# Editing a nanobody against WtpC

The target is the molybdate/tungstate import ATP-binding protein WtpC.

Target sequence: MFISVEGVSKTYELKDKSNSVALEKVDLSIEEGKFICLLGPSGCGKTTLLNMIAGFDKPSTGVIKINGGDVNQPSIDRIAIFQNFGLLPWRTVIKNVELGLESKGFDEKKRREIAEEYLELVGLSNYKKHHPNQLSGGMQQRIAIARALAVDPEILFMDEPFGALDAMTKMTMQDEIERIWQEKKKTIIFVTHDIEEAVFLADKIVVMTAGPGKVKKIIDVPLVRKRDRTSPDFLAIRDKVFTEL

Starting nanobody, numbered sequentially along the chain: EVQLVESGGGLVQPGGSLRLSCAASGFTFSDSYMSWVRQAPGKGLEWIGRIYPDGSTKYNPSLKSLVTISRDNSKNTLYLQMNSLRAEDTATYYCARIPGPGEFNDHVFLFFDYWGQGTTVTVSS

Computed backbone of the complex, before any changes:
């Protein structure tokens, strides 16, 4: 199994010395190359689980394995796309995309060639000399995606990446990430509270409940890509997911 | 919105000292994991050190004797104290936020989720 979450819990000690149980005995298996959505209400532990799979935090009990190896820290093979994008504001678009490649030992010419390829993939070739503050939030998100993909990771993590966007821009970005995923077929773990987003993007939806966070149900989404948000099959799955929330 | 604004840069003579500040807003600074990073002209990014919410620190071994990172949670401010400065310490200095307590290779800057604009320090002989 590519990603294995085995009996994982997470407990935090609060300031009054009581404990808050964020996650309780989570078991989850993820196949390589699949688009997985973690779906649930605020406070159900979606981000906590994502951060532990990414290696930014440790489980209180249990173990997480990727390719049979324990997860103890973040890795360049597993890249998170942050809500704030993490872009370097003093760098141009092209230099931001090059960031991860600087640690891989490529010379400047090779780094530039790769970065240009990924900017073309996300449709931003004409903006390579711009700075992030000259671009919309959706454009900045595409730069962050290009930068993450440029290092050729095995896993991408996205935590509510479209949550601040209006409905039309959000749909455009969903179309773009689906197109990019079809081309690259990376394993994606995508955190959202938006049911339609999950049904549009995911191979599997992991429905989580709050208080404490647990996996309630795993729902397969066997819809052919590209998905039609108005089709009877889409709506049926959306309604099934809704009843599980 | 998250904002990180560095200040305190300027011209300093070799052997001198300088304290840089990073004013933070838009998040709960007292719970945050922060780092300082620098970039000398014509060079790549160099990690200086990190500081945890409780004030404990971890430093780049090559810089450990030159720097002290501290924080004042009541002022939402991160500090970098530099002593015995040399011409090679001429750089732009950035503060950056780290997503969590997990240990990782601090030299892989893709793991930093927000960056300031930087403040320039020039050490002239």
């Amino acid at each position: 199994m590519f990603i294995s979450v085995e009996g994982v819990s997470k407990t935090y000690e609060l300031k009054d010395k009581s404990n808050s149980v964020a996650l309780e005995k989570v078991d989850l298996s993820i196949e390589e190359g699949k688009f997985i959505c973690l779906l649930g209400p605020s406070g159900c532990g979606k981000t906590t689980l994502l951060n532990m799979i990414a290696g930014f935090d440790k489980p209180s009990t249990g173990v997480i394995k990727i390719n049979g190896g324990d997860v103890n820290q973040p890795s360049i093979d597993r890249i998170a796309i942050f809500q704030n994008f993490g872009l370097l504001p003093w760098r141009t678009v092209i230099k931001n995309v090059e960031l991860g490649l600087e640690s891989k030992g490529f010379d400047e010419k090779k780094r530039r060639e790769i970065a240009e390829e990924y900017l073309e993939l996300v449709g931003l070739s004409n903006y390579k000399k711009h700075h992030p503050n000259q671009l919309s939030g959706g454009m900045q998100q595409r730069i962050a995606i290009a930068r993450a993909l440029a290092v050729d990771p095995e896993i991408l993590f996205m935590d509510e990446p479209f949550g601040a966007l209006d409905a039309m821009t959000k749909m455009t970005m969903q179309d773009e990430i689906e197109r990019i995923w079809q081309e690259k077929k990376k394993t994606i773990i995508f955190v959202t509270h938006d049911i339609e987003e999950a049904v549009f993007l995911a191979d599997k939806i992991v429905v989580m409940t709050a208080g404490p966070g647990k996996v309630k149900k795993i729902i397969d989404v066997p819809l052919v890509r590209k998905r039609d948000r108005t089709s009877p099959d889409f709506l049926a799955i959306r309604d099934k997911v809704f009843t599980e929330l | 919105e998250v904002q990180l604004v560095e200040s305190g840069g300027g011209l300093v003579q070799p052997g001198g000292s300088l304290r840089l500040s990073c004013a933070a807003s838009g998040f709960t600074f007292s719970d945050s994991y922060m780092s300082w990073v620098r970039q000398a002209p014509g060079k790549g990014l160099e990690w200086i050190g990190r500081i945890y919410p409780d004030g404990s620190t971890k430093y780049n071994p090559s810089l450990k004797s030159l720097v002290t990172i501290s924080r004042d949670n009541s002022k939402n401010t991160l500090y970098l104290q530099m002593n015995s400065l040399r011409a090679e310490d001429t750089a732009t200095y950035y503060c950056a936020r780290i997503p969590g307590p997990g240990e990782f290779n601090d030299h892989v800057f893709l793991f930093f989720d927000y960056w300031g604009q930087g403040t320039t320090v020039t050490v002239s002989s």

All structures and binding outcomes here are computed predictions, not experimental measurements.

## Mutant 1

What do G102→E, E103→D and F111→L do in the binder's CDR3 loop?

Prediction: Predicted binding is far weaker, and the starting design remains the baseline. There, binder G102 forms a backbone hydrogen bond with target F56, E103 only grazes the surface, and F111 rests against target F56, P74 and S75. The mutant cannot be placed reliably, so its contacts offer no explanation.

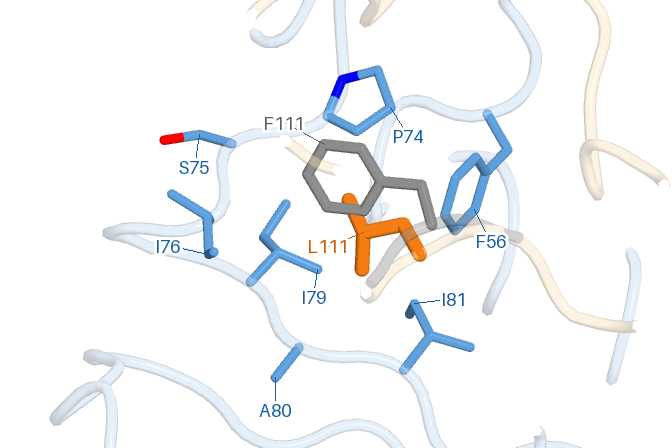
F111→L beside target F56, P74 and S75, with the old side chain gray, the new one orange and target residues blue. Here and below, any dashes link polar atoms that lie close in one sampled model; the discussion ignores those that don't recur across predictions.

## Mutant 2

What comes of lengthening two acidic CDR3 side chains with D106→E and D113→E?

Prediction: The mutant comes out ahead in the prediction and becomes the baseline. Binder position 106 makes no lasting contact in either form. E113 still lies against target F82 and adds a backbone hydrogen bond to target G86, while binder F104 gains contact with target F56. Since the new bond joins main-chain atoms, the benefit may come from how the loop sits.

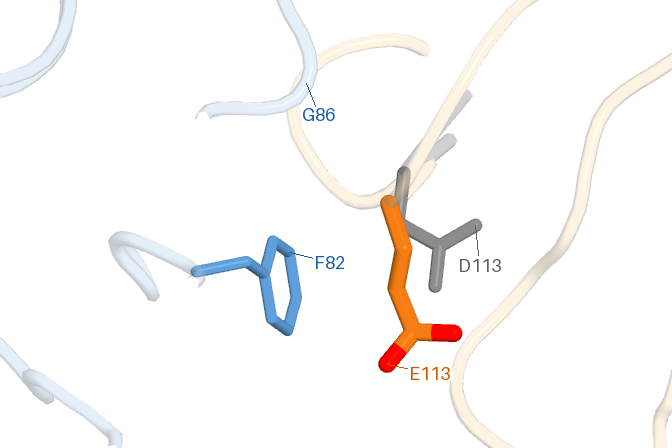
D113→E with target F82 and G86.

## Mutant 3

How do the CDR3 tyrosine edits P99→Y, F104→Y and H107→Y fare?

Prediction: Predicted affinity is lower, so the baseline stays. Binder Y99 keeps proline's contacts with target F56 and F82 and adds hydrogen bonds to target N51 and D159. Where H107 only brushes target S103, Y107 lies against target S75, I76 and S103. However, binder position 104 loses target F56 and P74, and binder F111 loses target S75. These losses, or the loss of proline's stiffness, may outweigh the gains.

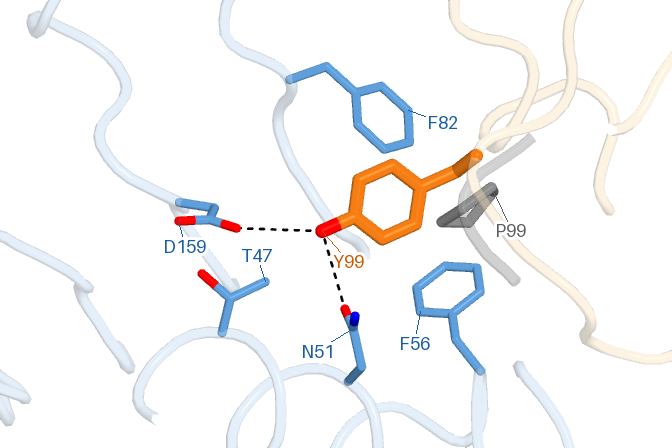
P99→Y among target N51, F56, F82 and D159.

## Mutant 4

What happens with G100→A, E103→W and F111→L in CDR3?

Prediction: These edits are predicted to impair binding severely and are dropped. In the baseline, binder G100 and E103 hardly meet the target, whereas F111 nestles among target F56, P74, S75 and I79. No dependable arrangement emerges for the mutant. Leucine may fill that patch less well than an aromatic ring, as mutant 1 also suggests, but neither isolates the edit.

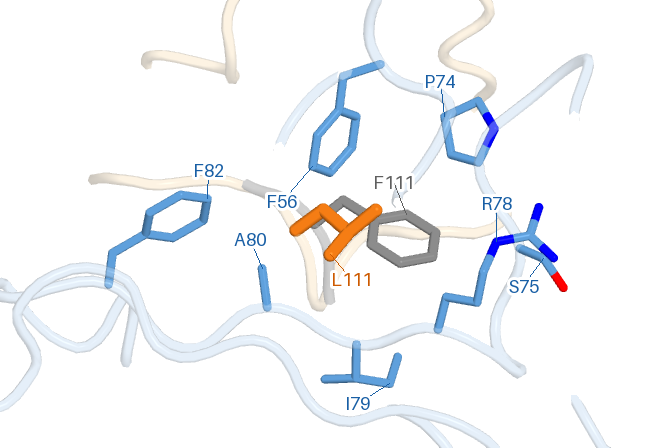
F111→L near target F56, P74, S75 and I79.

## Mutant 5

How does the design respond to R97→H, F112→W and E113→I at the ends of CDR3?

Prediction: It comes out far behind in the prediction, leaving the baseline unchanged. Before the edits, binder R97 skims target N84, and binder F112 skims target F82 and G86. E113 is more engaged, touching target F82 and bonding to the backbone of target G86. The mutant's placement is too uncertain to show which edit matters.

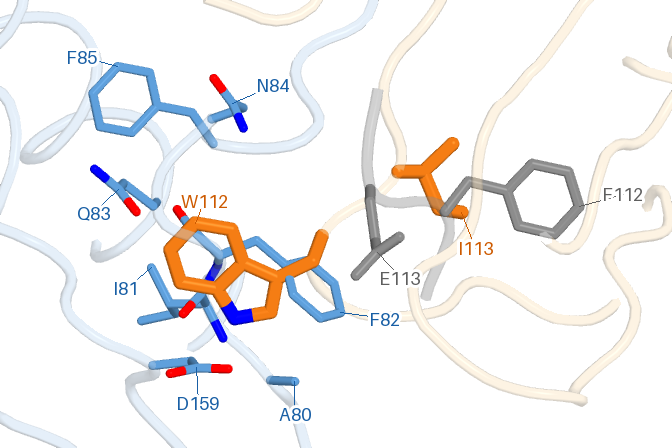
F112→W and E113→I overlaid on the earlier design's pose, near target F82, N84 and F85.

## Mutant 6

What is the effect of P99→Y, P101→N and L110→Q in CDR3?

Prediction: Predicted affinity is much lower, and the edits are discarded. Binder Y99 adds a hydrogen bond to target N51, but N101 loosens proline's contact with target D57. Q110 keeps target L99 and R147, bonding to the latter's backbone, yet loses target G100. Binder E113 also loses its bond to target G86. A polar amide may suit the largely nonpolar surroundings of position 110 less well than leucine.

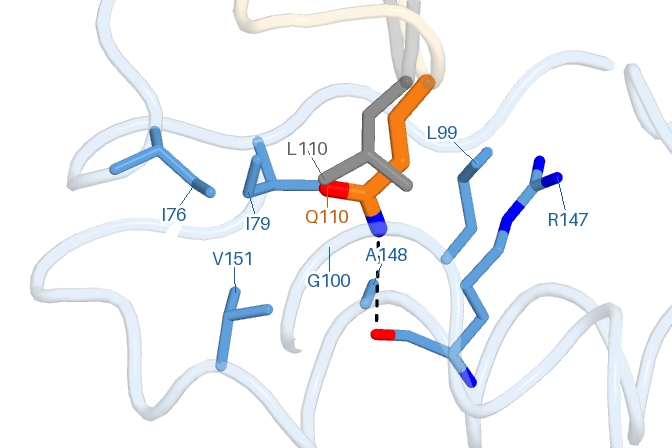
L110→Q beside target L99, G100, R147 and V151.

## Mutant 7

What if D54→G and S56→G in CDR2 accompany G102→M in CDR3?

Prediction: Predicted binding is stronger, and all three edits enter the baseline. Neither CDR2 position holds a target contact before or after. Binder M102 trades glycine's backbone bond to target F56 for packing against target F56 and P74, nonpolar rings that plausibly suit a flexible, hydrophobic methionine. Binder F104 leaves those same residues. Meanwhile, binder R97 gains a hydrogen bond to target N84, E106 reaches target S103 and H107 reaches target I76, so the benefit may be spread across the loop.

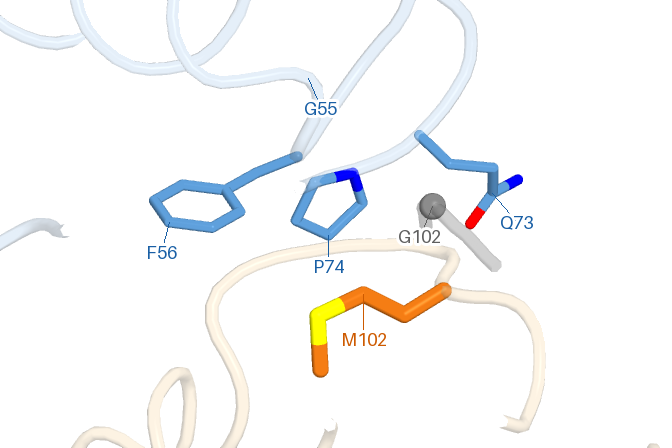
G102→M next to target F56 and P74.

## Mutant 8

Where do H107→Y and E113→D in CDR3 leave the design?

Prediction: It falls behind in the prediction, and the baseline holds. Binder Y107 keeps target I76 and S103 and reaches K104, but lacks histidine's hydrogen bond to S103. D113 preserves glutamate's contacts, although binder R97 loses its bond to target N84. New hydrogen bonds from binder Y94 to target W90 and from binder E106 to target S103 apparently do not compensate.

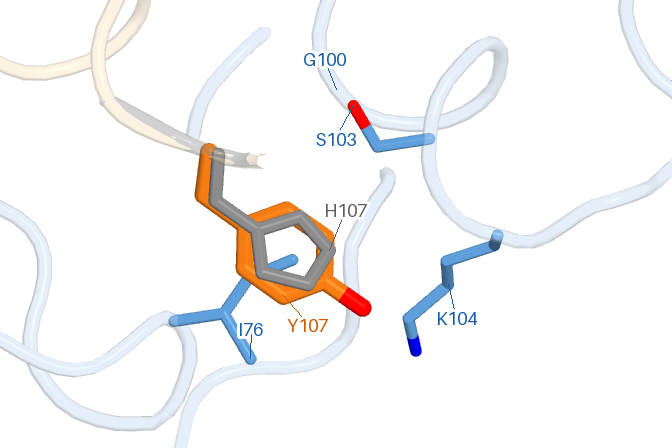
H107→Y with target I76, S103 and K104.

## Mutant 9

What follows from P101→G and E106→D in CDR3?

Prediction: The pair is predicted to impair binding greatly and is not kept. Binder G101 exchanges proline's contact with target D57 for a backbone bond to target F56. The shorter D106 no longer reaches target S103, and binder H107 loses its hydrogen bond to that serine. Glycine may also make the loop more flexible and costlier to hold in place.

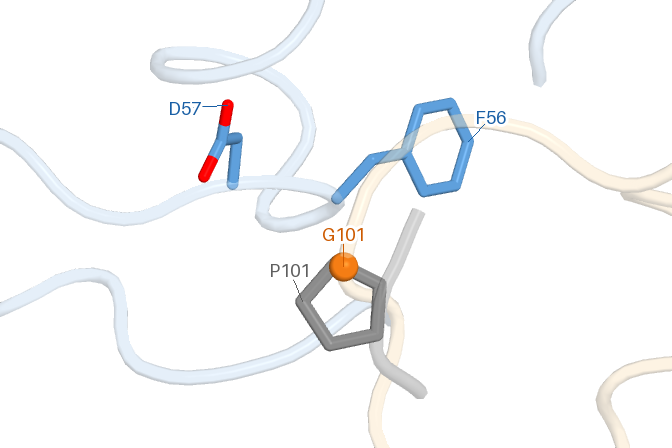
P101→G beside target F56 and D57.

## Mutant 10

How do the CDR3 edits E106→T, H107→F and F112→N compare with the baseline?

Prediction: Predicted binding is weaker, so none carries forward. Binder T106 replaces packing against target S103 with a backbone hydrogen bond, and position 112 remains at the fringe of target F82 and G86. F107 touches target I76, S103 and K104, but its ring cannot supply histidine's hydrogen bond. As in mutant 8, that bond may matter more than extra aromatic surface.

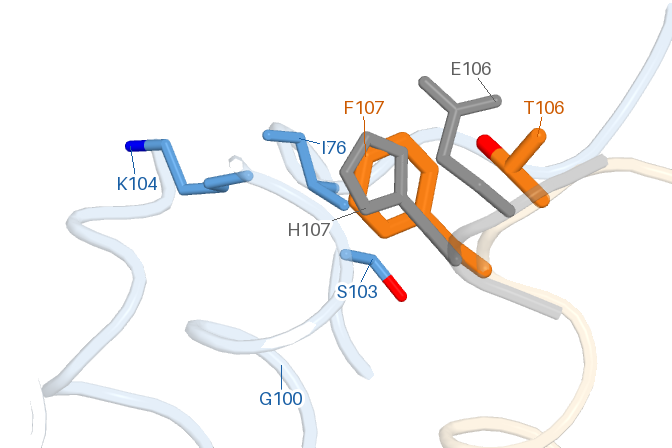
H107→F and E106→T near target I76, S103 and K104.

## Mutant 11

What does restoring starting residues through M102→G, E106→D and E113→D do?

Prediction: Predicted affinity is far lower, and the baseline stands. Binder G102 regains its backbone bond to target F56, F104 returns to target F56 and P74, and Y94 bonds to target W90. But methionine's packing is gone, D106 loses target S103 and D113 loses the bond to target G86. Binder R97 and H107 also lose their hydrogen bonds, suggesting that the loop's contacts depend on one another.

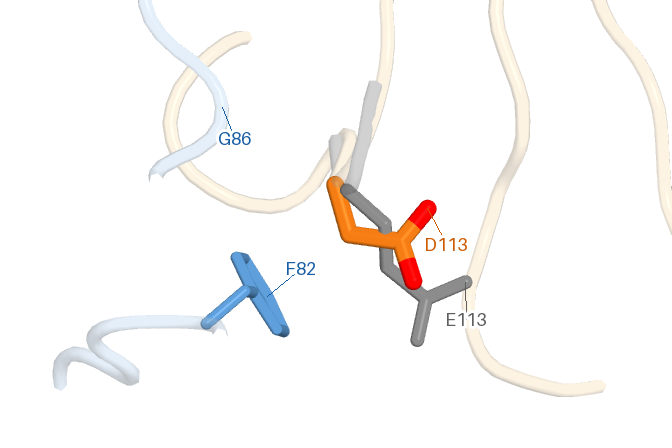
E113→D with target F82 and G86.

## Mutant 12

What results from R97→S, G100→Y and E113→F in CDR3?

Prediction: This mutant comes out far behind in the prediction and is set aside. Binder Y100 lies against target N51 and F56 and hydrogen-bonds to N51, where glycine only grazes F56. However, S97 loses the bond to target N84, and F113 keeps target F82 without the G86 bond. Binder P99 loses target F82, and F111 loses target S75. The added rings may push the loop out of position.

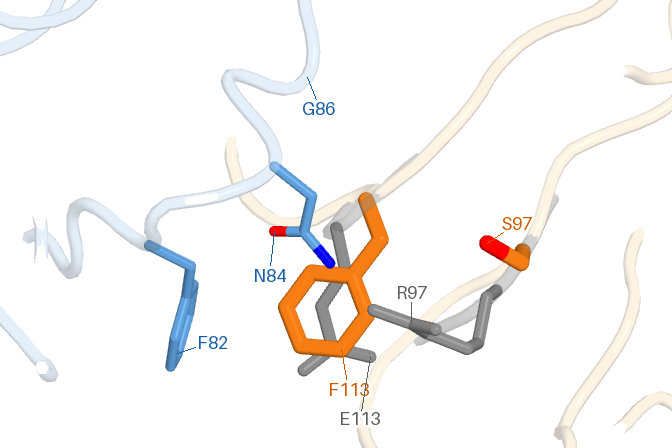
E113→F and R97→S beside target F82, N84 and G86.

## Mutant 13

How does G54→D in CDR2 combine with P101→G and E113→D in CDR3?

Prediction: Predicted binding is much weaker, so the baseline is retained. Binder position 54 still has no stable contact, and G101 again swaps target D57 for a backbone bond to target F56. D113 keeps target F82 but loses the G86 bond, while binder R97 loses its bond to target N84 and W115 loses target P89. As in mutant 9, removing proline may unsettle the loop.

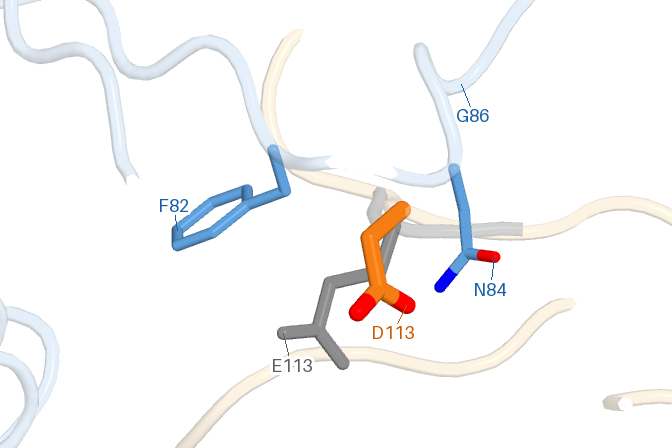
E113→D near target F82, N84 and G86.

## Mutant 14

What about Y52→S in CDR2 with F104→Y and V108→I in CDR3?

Prediction: Together they are predicted to improve binding, and the mutant becomes the baseline. None of these binder positions consistently touches the target before or after, so the contacts do not explain the gain.

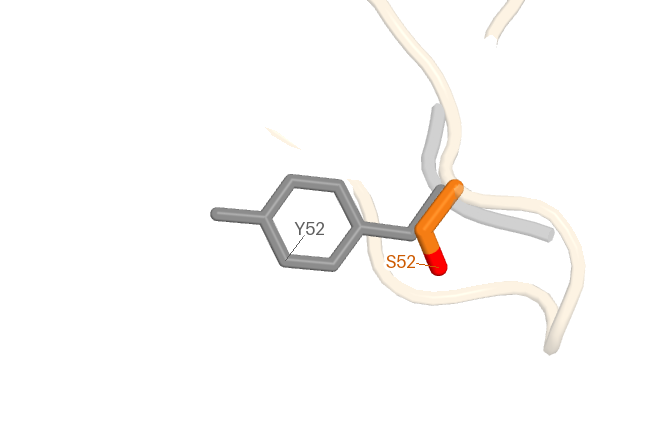
Y52→S, with no target residue near enough to draw.

## What does WtpC want from a binder?

Mutant 14 is the best design overall, with predicted affinity far higher than at the start. It carries Y52→S, D54→G, S56→G, G102→M, F104→Y, D106→E, V108→I and D113→E.

Final sequence: EVQLVESGGGLVQPGGSLRLSCAASGFTFSDSYMSWVRQAPGKGLEWIGRISPGGGTKYNPSLKSLVTISRDNSKNTLYLQMNSLRAEDTATYYCARIPGPMEYNEHIFLFFEYWGQGTTVTVSS

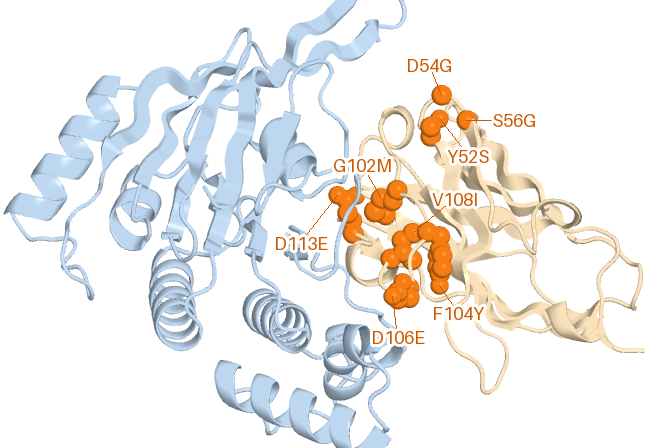
The final complex, with the target pale blue, the binder pale orange and side chains that differ from the start as orange spheres.

The predictions favor a nonpolar CDR3 core: binder P99 against target F56 and F82, methionine at 102 and aromatic F111 against target F56 and P74, and L110 against target I76, L99, G100 and R147. Binder framework residues Y94, W115 and Q117, never edited, cover the target loop around P89 and W90.

Around that core, they favor particular polar partners: binder R97 bonding to target N84, H107 bonding to target S103, and glutamate over aspartate at 106 and 113, beside target S103 and G86 respectively.

They disfavor combinations that replace binder P99 or P101, enlarge G100, make L110 polar, shrink F111, or exchange H107 for tyrosine or phenylalanine. Because every mutant combines edits, each preference is an inference. New hydrogen bonds often accompany weaker predicted binding, so weigh each against what the rest of the loop gives up.